The starting design was an 86-residue helical minibinder set against an HdeA/HdeB family protein from Bosea, which it met with its first and third helices.

Target sequence: MRRLAAALVSLAACSSLLHAQTAAPLDQQQFATACYAWRDHVLNAVRLNSGTGVLSADDASAMNGLTEILGKRCGGDDPQRMLHLFAVVLEALSDQGYQQ

Starting binder: MDRRALMRYMNAALDLIEIGLRILAKMRNPRDKRRHLQELADHAQDVSDEFDKAVEAGELTEEDAEEFERLLAAGRRMIAKGLRAL

Folding the sequences together gives this model.
Amino acid sequence: MRRLAAALVSLAACSSLLHAQTAAPLDQQQFATACYAWRDHVLNAVRLNSGTGVLSADDASAMNGLTEILGKRCGGDDPQRMLHLFAVVLEALSDQGYQQ
Amino acid sequence: MDRRALMRYMNAALDLIEIGLRILAKMRNPRDKRRHLQELADHAQDVSDEFDKAVEAGELTEEDAEEFERLLAAGRRMIAKGLRAL
């Protein structure tokens, strides 16, 4: 099974473009900050598509609720995994034709 | 608190959410989608049963159990909603 964590590692490598010589991984606070930003991105995507007939009110409520629960984990032990899950949520919205 | 036990259950709940989202997004055949969502619901029940045993055994604090239950409930609600829509 392909690990989606590999995609997140690739994104982290790009963010270190000018300072690649520091072998240190992105710190957990940087991943948590990105996690909250992606949470907000998902919430915005749901808002933009709510009420259009493409995303039902029930589906919008479910997605917002899930996003809120996952977002509480951004400050936890594994914010990189939460960031990955928000990317999966956005992928799911995109595959249904919703605007991001 | 047994941190490793909590991480195991949180990871299981997060896996359920990820798999469920991919089923709902990617699968077009309603019979296949229903079958896979039912299998995921059965797995979620198995995870819940194992978690209940851990709580009864005193392996998790009440606070940690509440956090897991919220996350698992969200995943199970998503699965149930997907099944009702078919």
């Amino acid at each position: 099974m392909r690990r989606l964590a590999a995609a997140l590692v690739s994104l982290a490598a790009c963010s270190s473009l000018l300072h690649a010589q520091t072998a240190a991984p992105l710190d957990q606070q940087q991943f948590a900050t990105a996690c909250y930003a992606w949470r907000d991105h998902v919430l915005n995507a749901v808002r933009l598509n709510s009420g259009t007939g493409v995303l039902s009110a029930d589906d919008a409520s479910a997605m917002n609720g899930l996003t809120e629960i996952l977002g509480k984990r951004c400050g936890g032990d594994d914010p990189q995994r939460m960031l990955h899950l928000f990317a999966v949520v956005l992928e799911a919205l995109s595959d249904q034709g919703y605007q991001q | 608190m047994d941190r490793r036990a909590l991480m195991r259950y949180m990871n299981a709940a997060l896996d359920l959410i990820e798999i469920g989202l991919r089923i709902l997004a990617k699968m077009r055949n309603p019979r296949d989608k229903r079958r896979h969502l039912q299998e995921l619901a059965d797995h979620a029940q198995d995870v819940s049963d194992e978690f209940d045993k851990a709580v009864e055994a005193g392996e998790l604090t009440e606070e940690d159990a509440e956090e897991f239950e919220r996350l698992l409930a969200a995943g199970r609600r998503m699965i149930a909603k997907g099944l009702r829509a078919l």

All structures and effects on binding described here were computed, and none was tested by experiment.

Along binder helix 1, L14, I17, L21 and A25 lay against a largely nonpolar target surface that included L66, M82, V88, V89 and A92. Polar contacts bordered this strip: the binder's N11 and D15 engaged target R81, E18 hydrogen-bonded to target H84, and K26 paired with target E91 and D95. From helix 3, the binder's E67 and K81 formed salt bridges with target R73 and D59, respectively. Each mutant carried replacements in the binder and was compared with the parent, the best design up to that point.

The first mutant carried A25K, and its predicted binding was much worse. In helix 1, A25 had rested on target A92, whereas the lysine mutant could not be placed reliably on the target. Alanine allows helices to approach closely, and a long, charged side chain may not have suited that spacing.

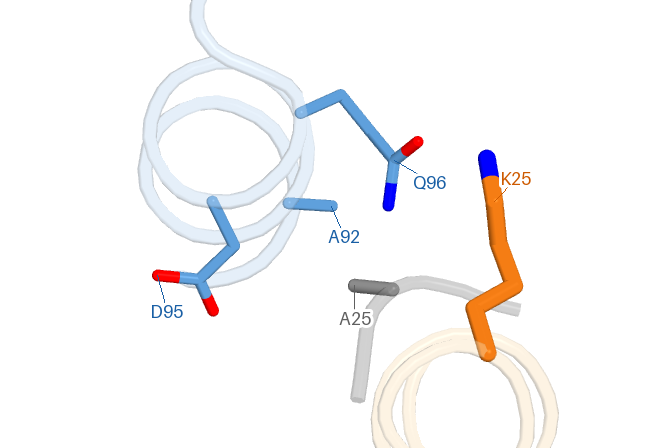
A25K laid onto the parent's pose near target A92, D95 and Q96, with the old side chain gray, the new one orange and target residues blue. The close-ups each come from a single predicted structure, whose polar contacts are dashed; the discussion ignores those that don't recur across predictions.

With A25K, K26A and R35E together, predicted affinity was severely compromised. Besides enlarging position 25, this removed the lysine that had paired with target E91 and D95, while R35 in helix 2 had no steady partner. No dependable complex emerged, so the effects could not be separated.

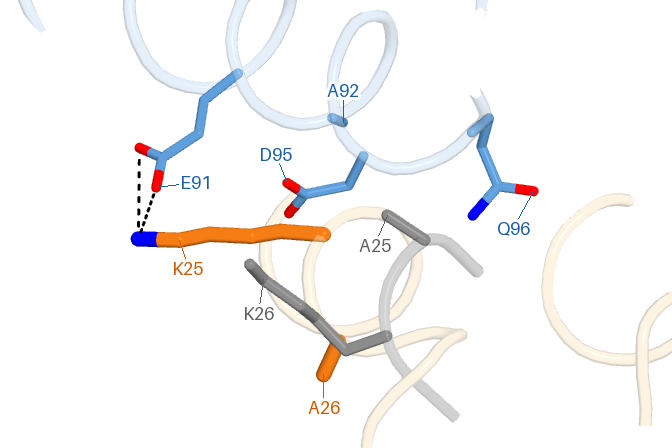
A25K and K26A beside target E91, A92, D95 and Q96.

A54V, in helix 2, was a large predicted improvement and became the parent. Neither alanine nor valine made steady contact with the target, but the binder shifted its pose. Its helix 2 residues R34 and L37 now met target D59, with R34 forming a salt bridge, while L14 lost its packing on target R81, and I17 and L21 left target L66. The larger valine may have acted through the binder's own packing, although the contacts do not establish how.

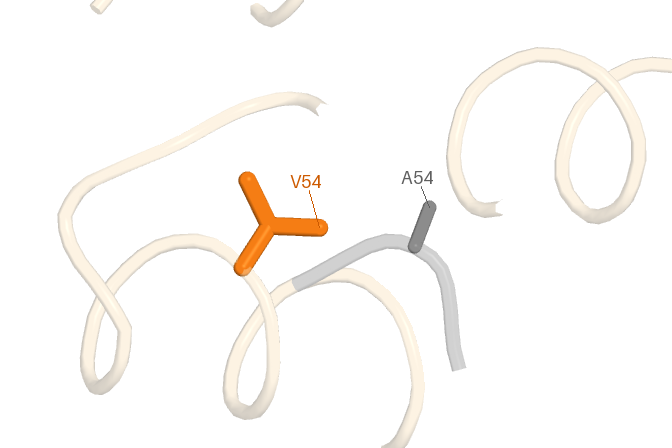
A54V, with the old binder laid onto the new pose and no target residue close enough to draw.

Computationally, the mutant carrying R4E, A25K and K26A bound far less well than this new parent and had no convincing pose. In the parent, R4 had no steady contact, K26 only grazed target D95, and A25 sat against target E91 and A92. Position 25 was thus the likeliest source of trouble.

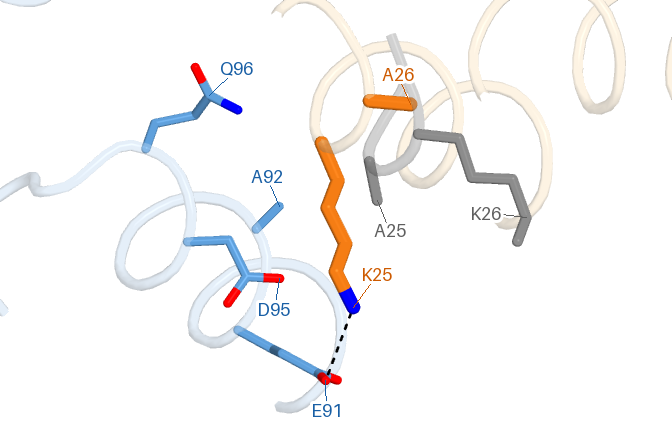
A25K and K26A near target E91, A92, D95 and Q96.

For R4E, A25K and P30E, modeled affinity was diminished. The binder's K25 lay against target E91 and A92, as the alanine had. E4 stayed off the interface, and E30 in helix 2 just brushed target Y98. These similar contacts did not explain the decline.

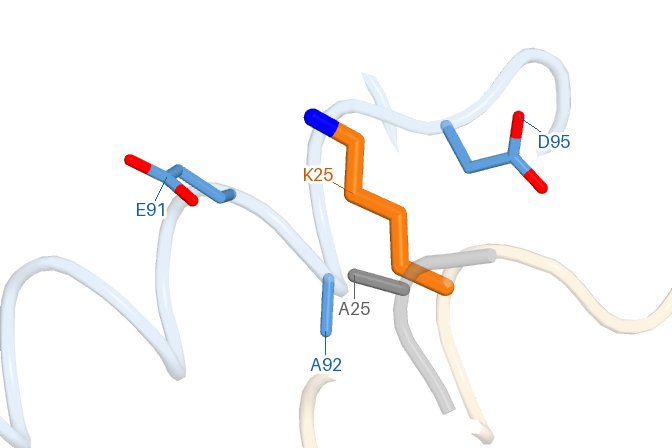
A25K with target E91, A92 and D95.

Applied to the parent, A41F was predicted to disfavor binding strongly. In helix 2, A41 had packed on target A62, another close meeting of alanines. The mutant found no reliable position, which suggested that the aromatic ring was too bulky for this contact.

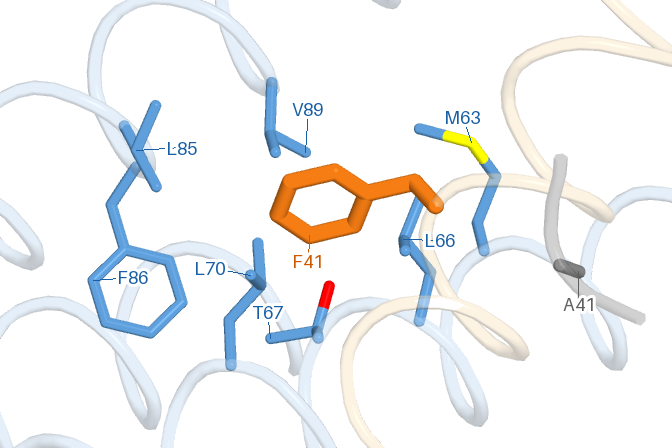
A41F laid onto the parent's pose, with target residues including M63, L66, L70 and V89.

For L14P, I17N and K33R, the computed verdict was much weaker binding, with no trustworthy pose. The binder's L14 had packed on target M82, I17 had lightly touched target L66 and L70, and K33 had paired with target D95 and lain against Q96. Arginine preserved the charge, but proline disrupts helices and asparagine is a poor match for leucines, so the helix 1 replacements were the more plausible causes.

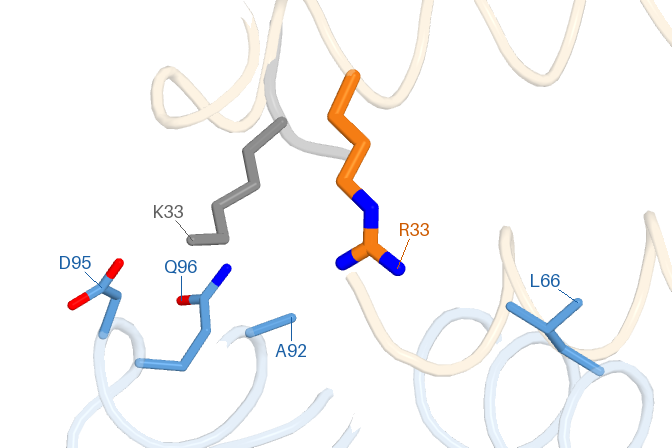
K33R laid onto the parent's pose near target L66, A92, D95 and Q96.

When A25K was tried alone on the A54V parent, predicted affinity was compromised. The lysine kept the alanine's packing on target E91 and A92, reached D95 and formed a salt bridge with E91. An added contact need not be a net gain: an exposed ion pair may repay little of the cost of desolvating and immobilizing a lysine.

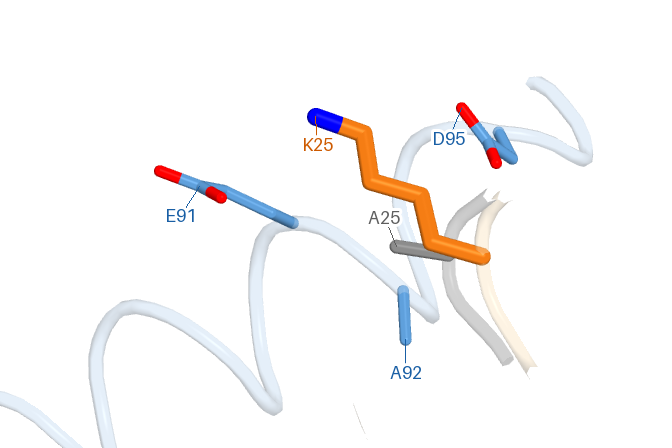
A25K alongside target E91, A92 and D95.

The mutant with R28V, R34E and L40I was a predicted regression. Valine at binder loop position 28 gave up a salt bridge to target D95, while I40 kept the leucine's packing on target L66. At position 34, a salt bridge to target D59 gave way to a negative charge beside D58 and D59, and the binder's Q38 lost its hydrogen bonds to those residues. Lost attraction and new repulsion probably both contributed.

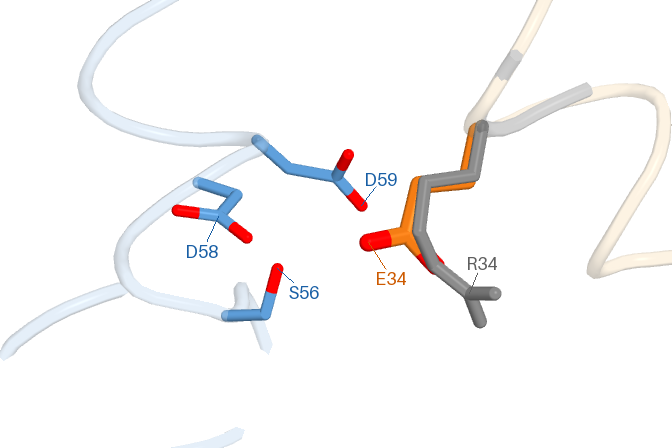
R34E near target S56, D58 and D59.

In the calculations, the binder carrying N11Q, Q45I and D52W bound far more poorly and could not be placed with confidence. N11 had scarcely reached target R81, Q45 had packed on target I69, and D52 had formed a salt bridge with target K72. Trading that carboxylate for a large neutral ring may have mattered, but the change was not isolated.

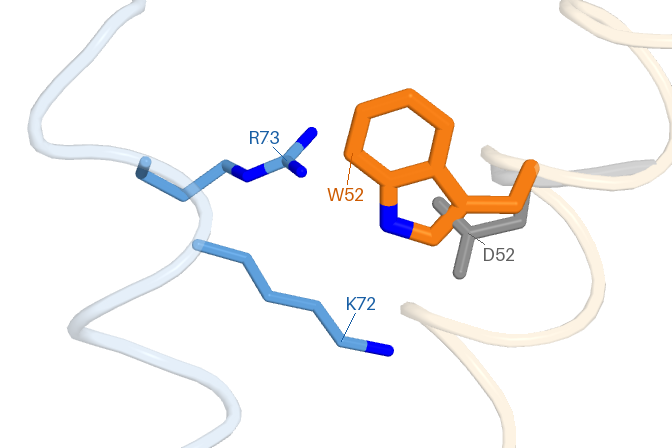
D52W laid onto the parent's pose beside target K72 and R73.

With L21F, R34I and Q38Y, expected affinity fell sharply and the pose was uncertain. The binder's L21 had fitted against target V88 and V89, where a rigid ring might crowd the surface. The other replacements removed R34's salt bridge to target D59 and the glutamine that had hydrogen-bonded to D59 and the D58 backbone.

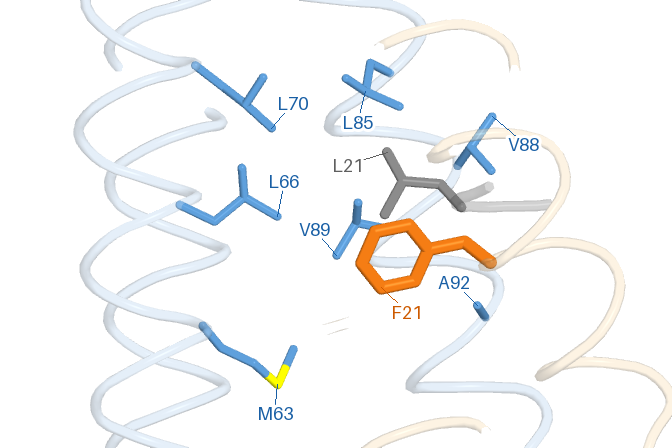
L21F among target residues including L66, L85, V88 and V89.

Together, P30E and H43F in helix 2 and R77E in helix 3 were predicted to favor binding, and all were carried into the next parent. None of these positions steadily touched the target before or after. Elsewhere, the binder's I17 packed on target L70, and the backbones of L24 and A25 gained hydrogen bonds to target Q96. In exchange, binder M10 left target R73, R34 lost its packing on target D59, and Q38 lost its bond to the target D58 backbone. The benefit appeared indirect and could not be assigned to one replacement.

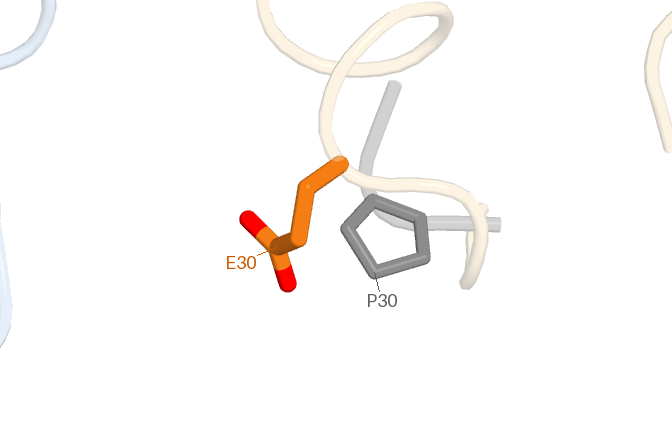
P30E, with no target residue near enough to draw.

The predicted verdict on L14D, L40Y and A44F was much worse binding, and no reliable complex formed. The binder's L14 had packed on target R81, M82 and L85, L40 on target L66, and A44 on target I69. The mutant brought a charge to the first site and large rings to the others, any of which could have upset the nonpolar fit.

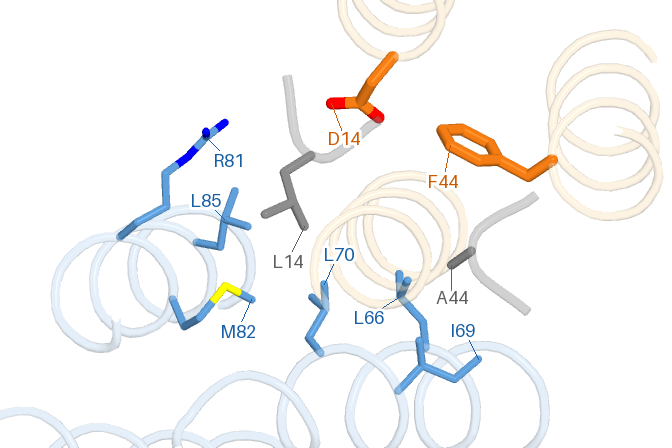
L14D and A44F laid onto the parent's pose near target L66, I69, R81, M82 and L85.

D52E left predicted affinity essentially unaltered, and the parent was kept. The longer glutamate preserved the salt bridge to target K72, although the binder's S48 lost its hydrogen bond to that lysine. Either acidic side chain seemed adequate here.

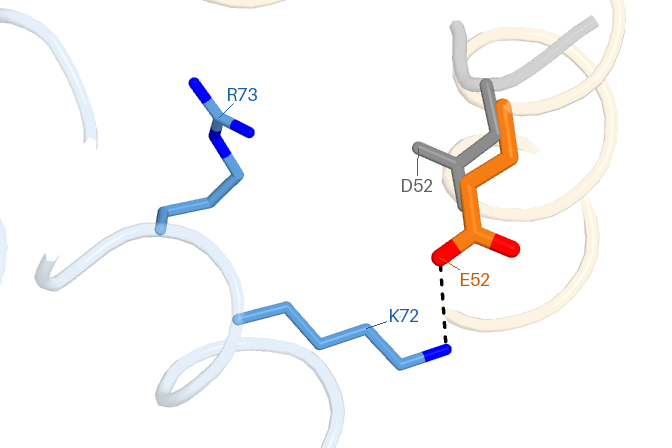
D52E beside target K72 and R73.

L14A, E18R and S48Q together were a large predicted step backward. The binder's A14 retained target R81 but no longer reached M82 or L85. R18 still lay on target L85, but lacked the glutamate's hydrogen bond to H84 and packing on V88. Q48 touched target I69 and K72 without the serine's hydrogen bond. The binder's R34 and D52 also lost their salt bridges, and new packing of N11 on target R81 apparently did not compensate.

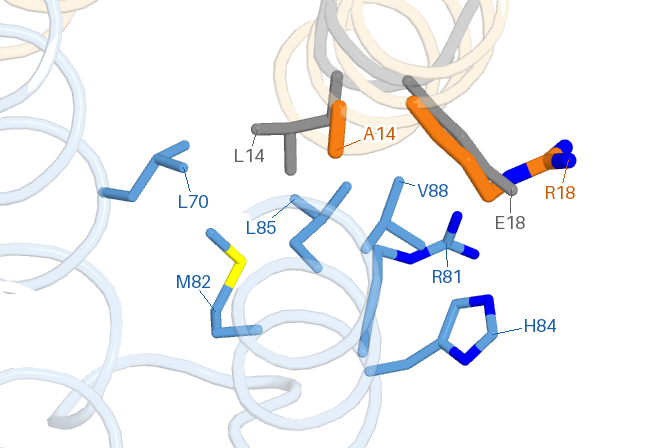
E18R and L14A near target R81, M82, H84, L85 and V88.

As modeled, the mutant carrying A25N, L37N and A41F bound far less favorably. The binder's N25 still touched target A92, but the backbone bonds from positions 24, 25 and 27 to target Q96 disappeared. N37 only skimmed target D59, A62 and M63, where leucine had packed. F41 extended from target A62 to G65 and I69, and binder L21 gained target L66 while I17 left L70. Larger residues at 25 and 41 may have held the helices out of their close fit.

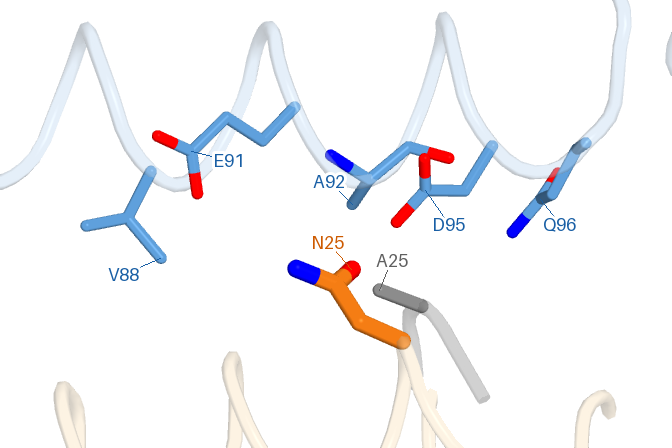
A25N with target V88, E91, A92, D95 and Q96.

For N11Q, R34Y and S48Y, computed affinity was greatly diminished. The binder's Q11 turned a faint contact with target R81 into a hydrogen bond, and L14 and E18 also gained polar contacts to R81. However, Y34 lay on target D58 without the arginine's salt bridge to D59, and Y48 met target R73 instead of I69 and K72. Packing on target L85, L70 and A62 was also lost, which may have outweighed the gains.

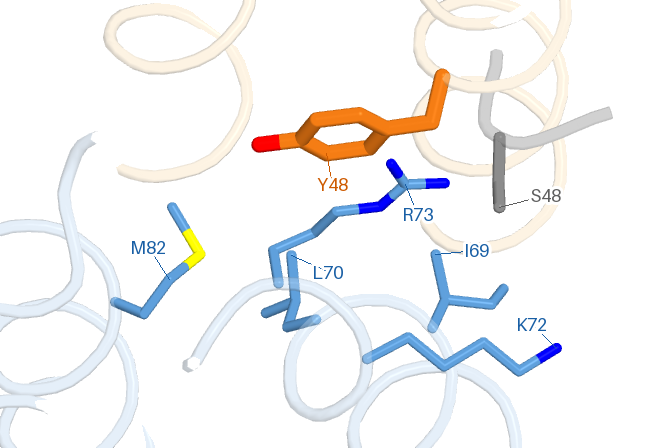
S48Y near target I69, L70, K72, R73 and M82.

Applied together in helix 2, A44Q, Q45M and F51Q strongly disfavored binding in the prediction. The binder's Q44 reached beyond target I69 to L66 and L70 and hydrogen-bonded to the L66 backbone. M45 stayed on target I69, but Q51 hardly touched target R73, where phenylalanine had packed. Binder L14 left target L85, I17 left L70, and S48 lost its bond to K72. The glutamine at 44 may have displaced neighboring contacts in making its own.

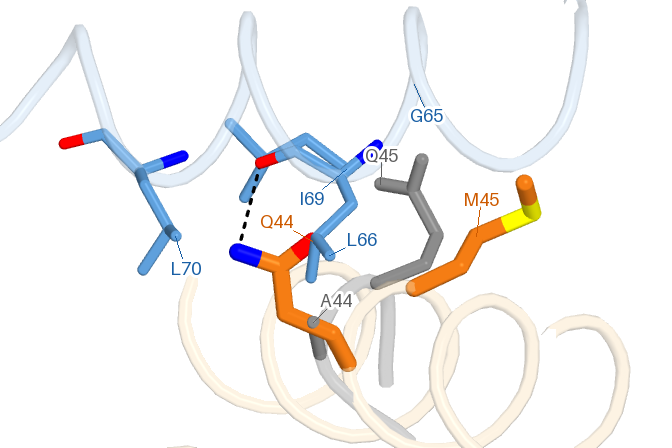
A44Q and Q45M with target G65, L66, I69 and L70.

L24Q, in helix 1, worsened predicted binding. Position 24 kept its backbone hydrogen bond to target Q96, but the binder's A25, M27 and K33 lost theirs. The leucine may have helped hold the end of helix 1 and the following loop in place around Q96.

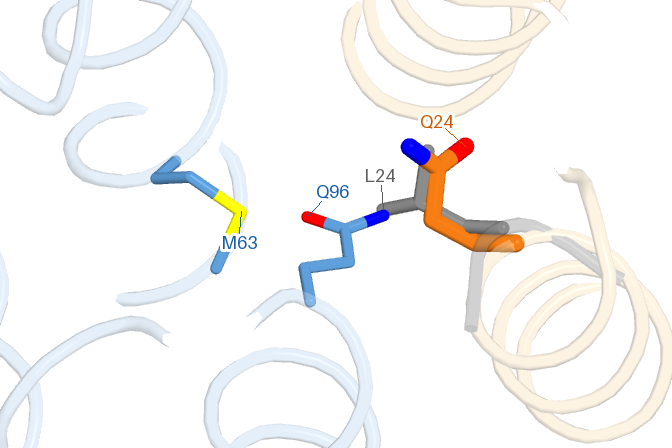
L24Q near target M63 and Q96.

The best design overall carried P30E, H43F, A54V and R77E. It had a confidently modeled interface and was predicted to bind far better than the start, although none of its replacements steadily touched the target.

Final binder: MDRRALMRYMNAALDLIEIGLRILAKMRNERDKRRHLQELADFAQDVSDEFDKVVEAGELTEEDAEEFERLLAAGREMIAKGLRAL

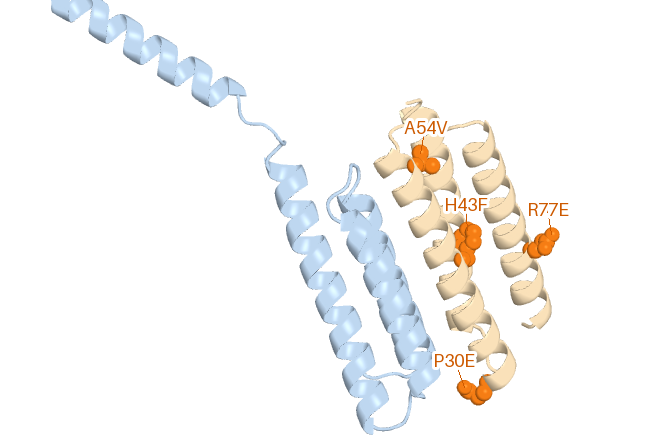
The whole final complex, with the target pale blue, the binder pale orange and side chains that differ from the start as orange spheres.

For this target, the predictions favored a close nonpolar fit along binder helices 1 and 2. Aliphatic side chains at L14, I17, L21, L37 and L40 covered target M63, L66, L70, M82, L85, V88 and V89. Alanines at 25, 41 and 44 faced target A92, A62 and I69, and F51 lay on target R73. Around this core, the favored design matched charges: binder D15 with target R81, R22 with E91, R34 with D59, and an acid at 52 with K72. The binder's E18 and S48 hydrogen-bonded to target H84 and K72, while K33 and the backbone around L24 held target Q96.

The predictions argued most directly against lysine at binder position 25, phenylalanine at 41 and glutamine at 24, each tested alone. Combined replacements also cautioned against polar or shortened residues in the core, extra bulk at 44 or 48, and loss of the positive charge at 34. The predicted gains came from positions outside the interface, with the contacting side chains left intact.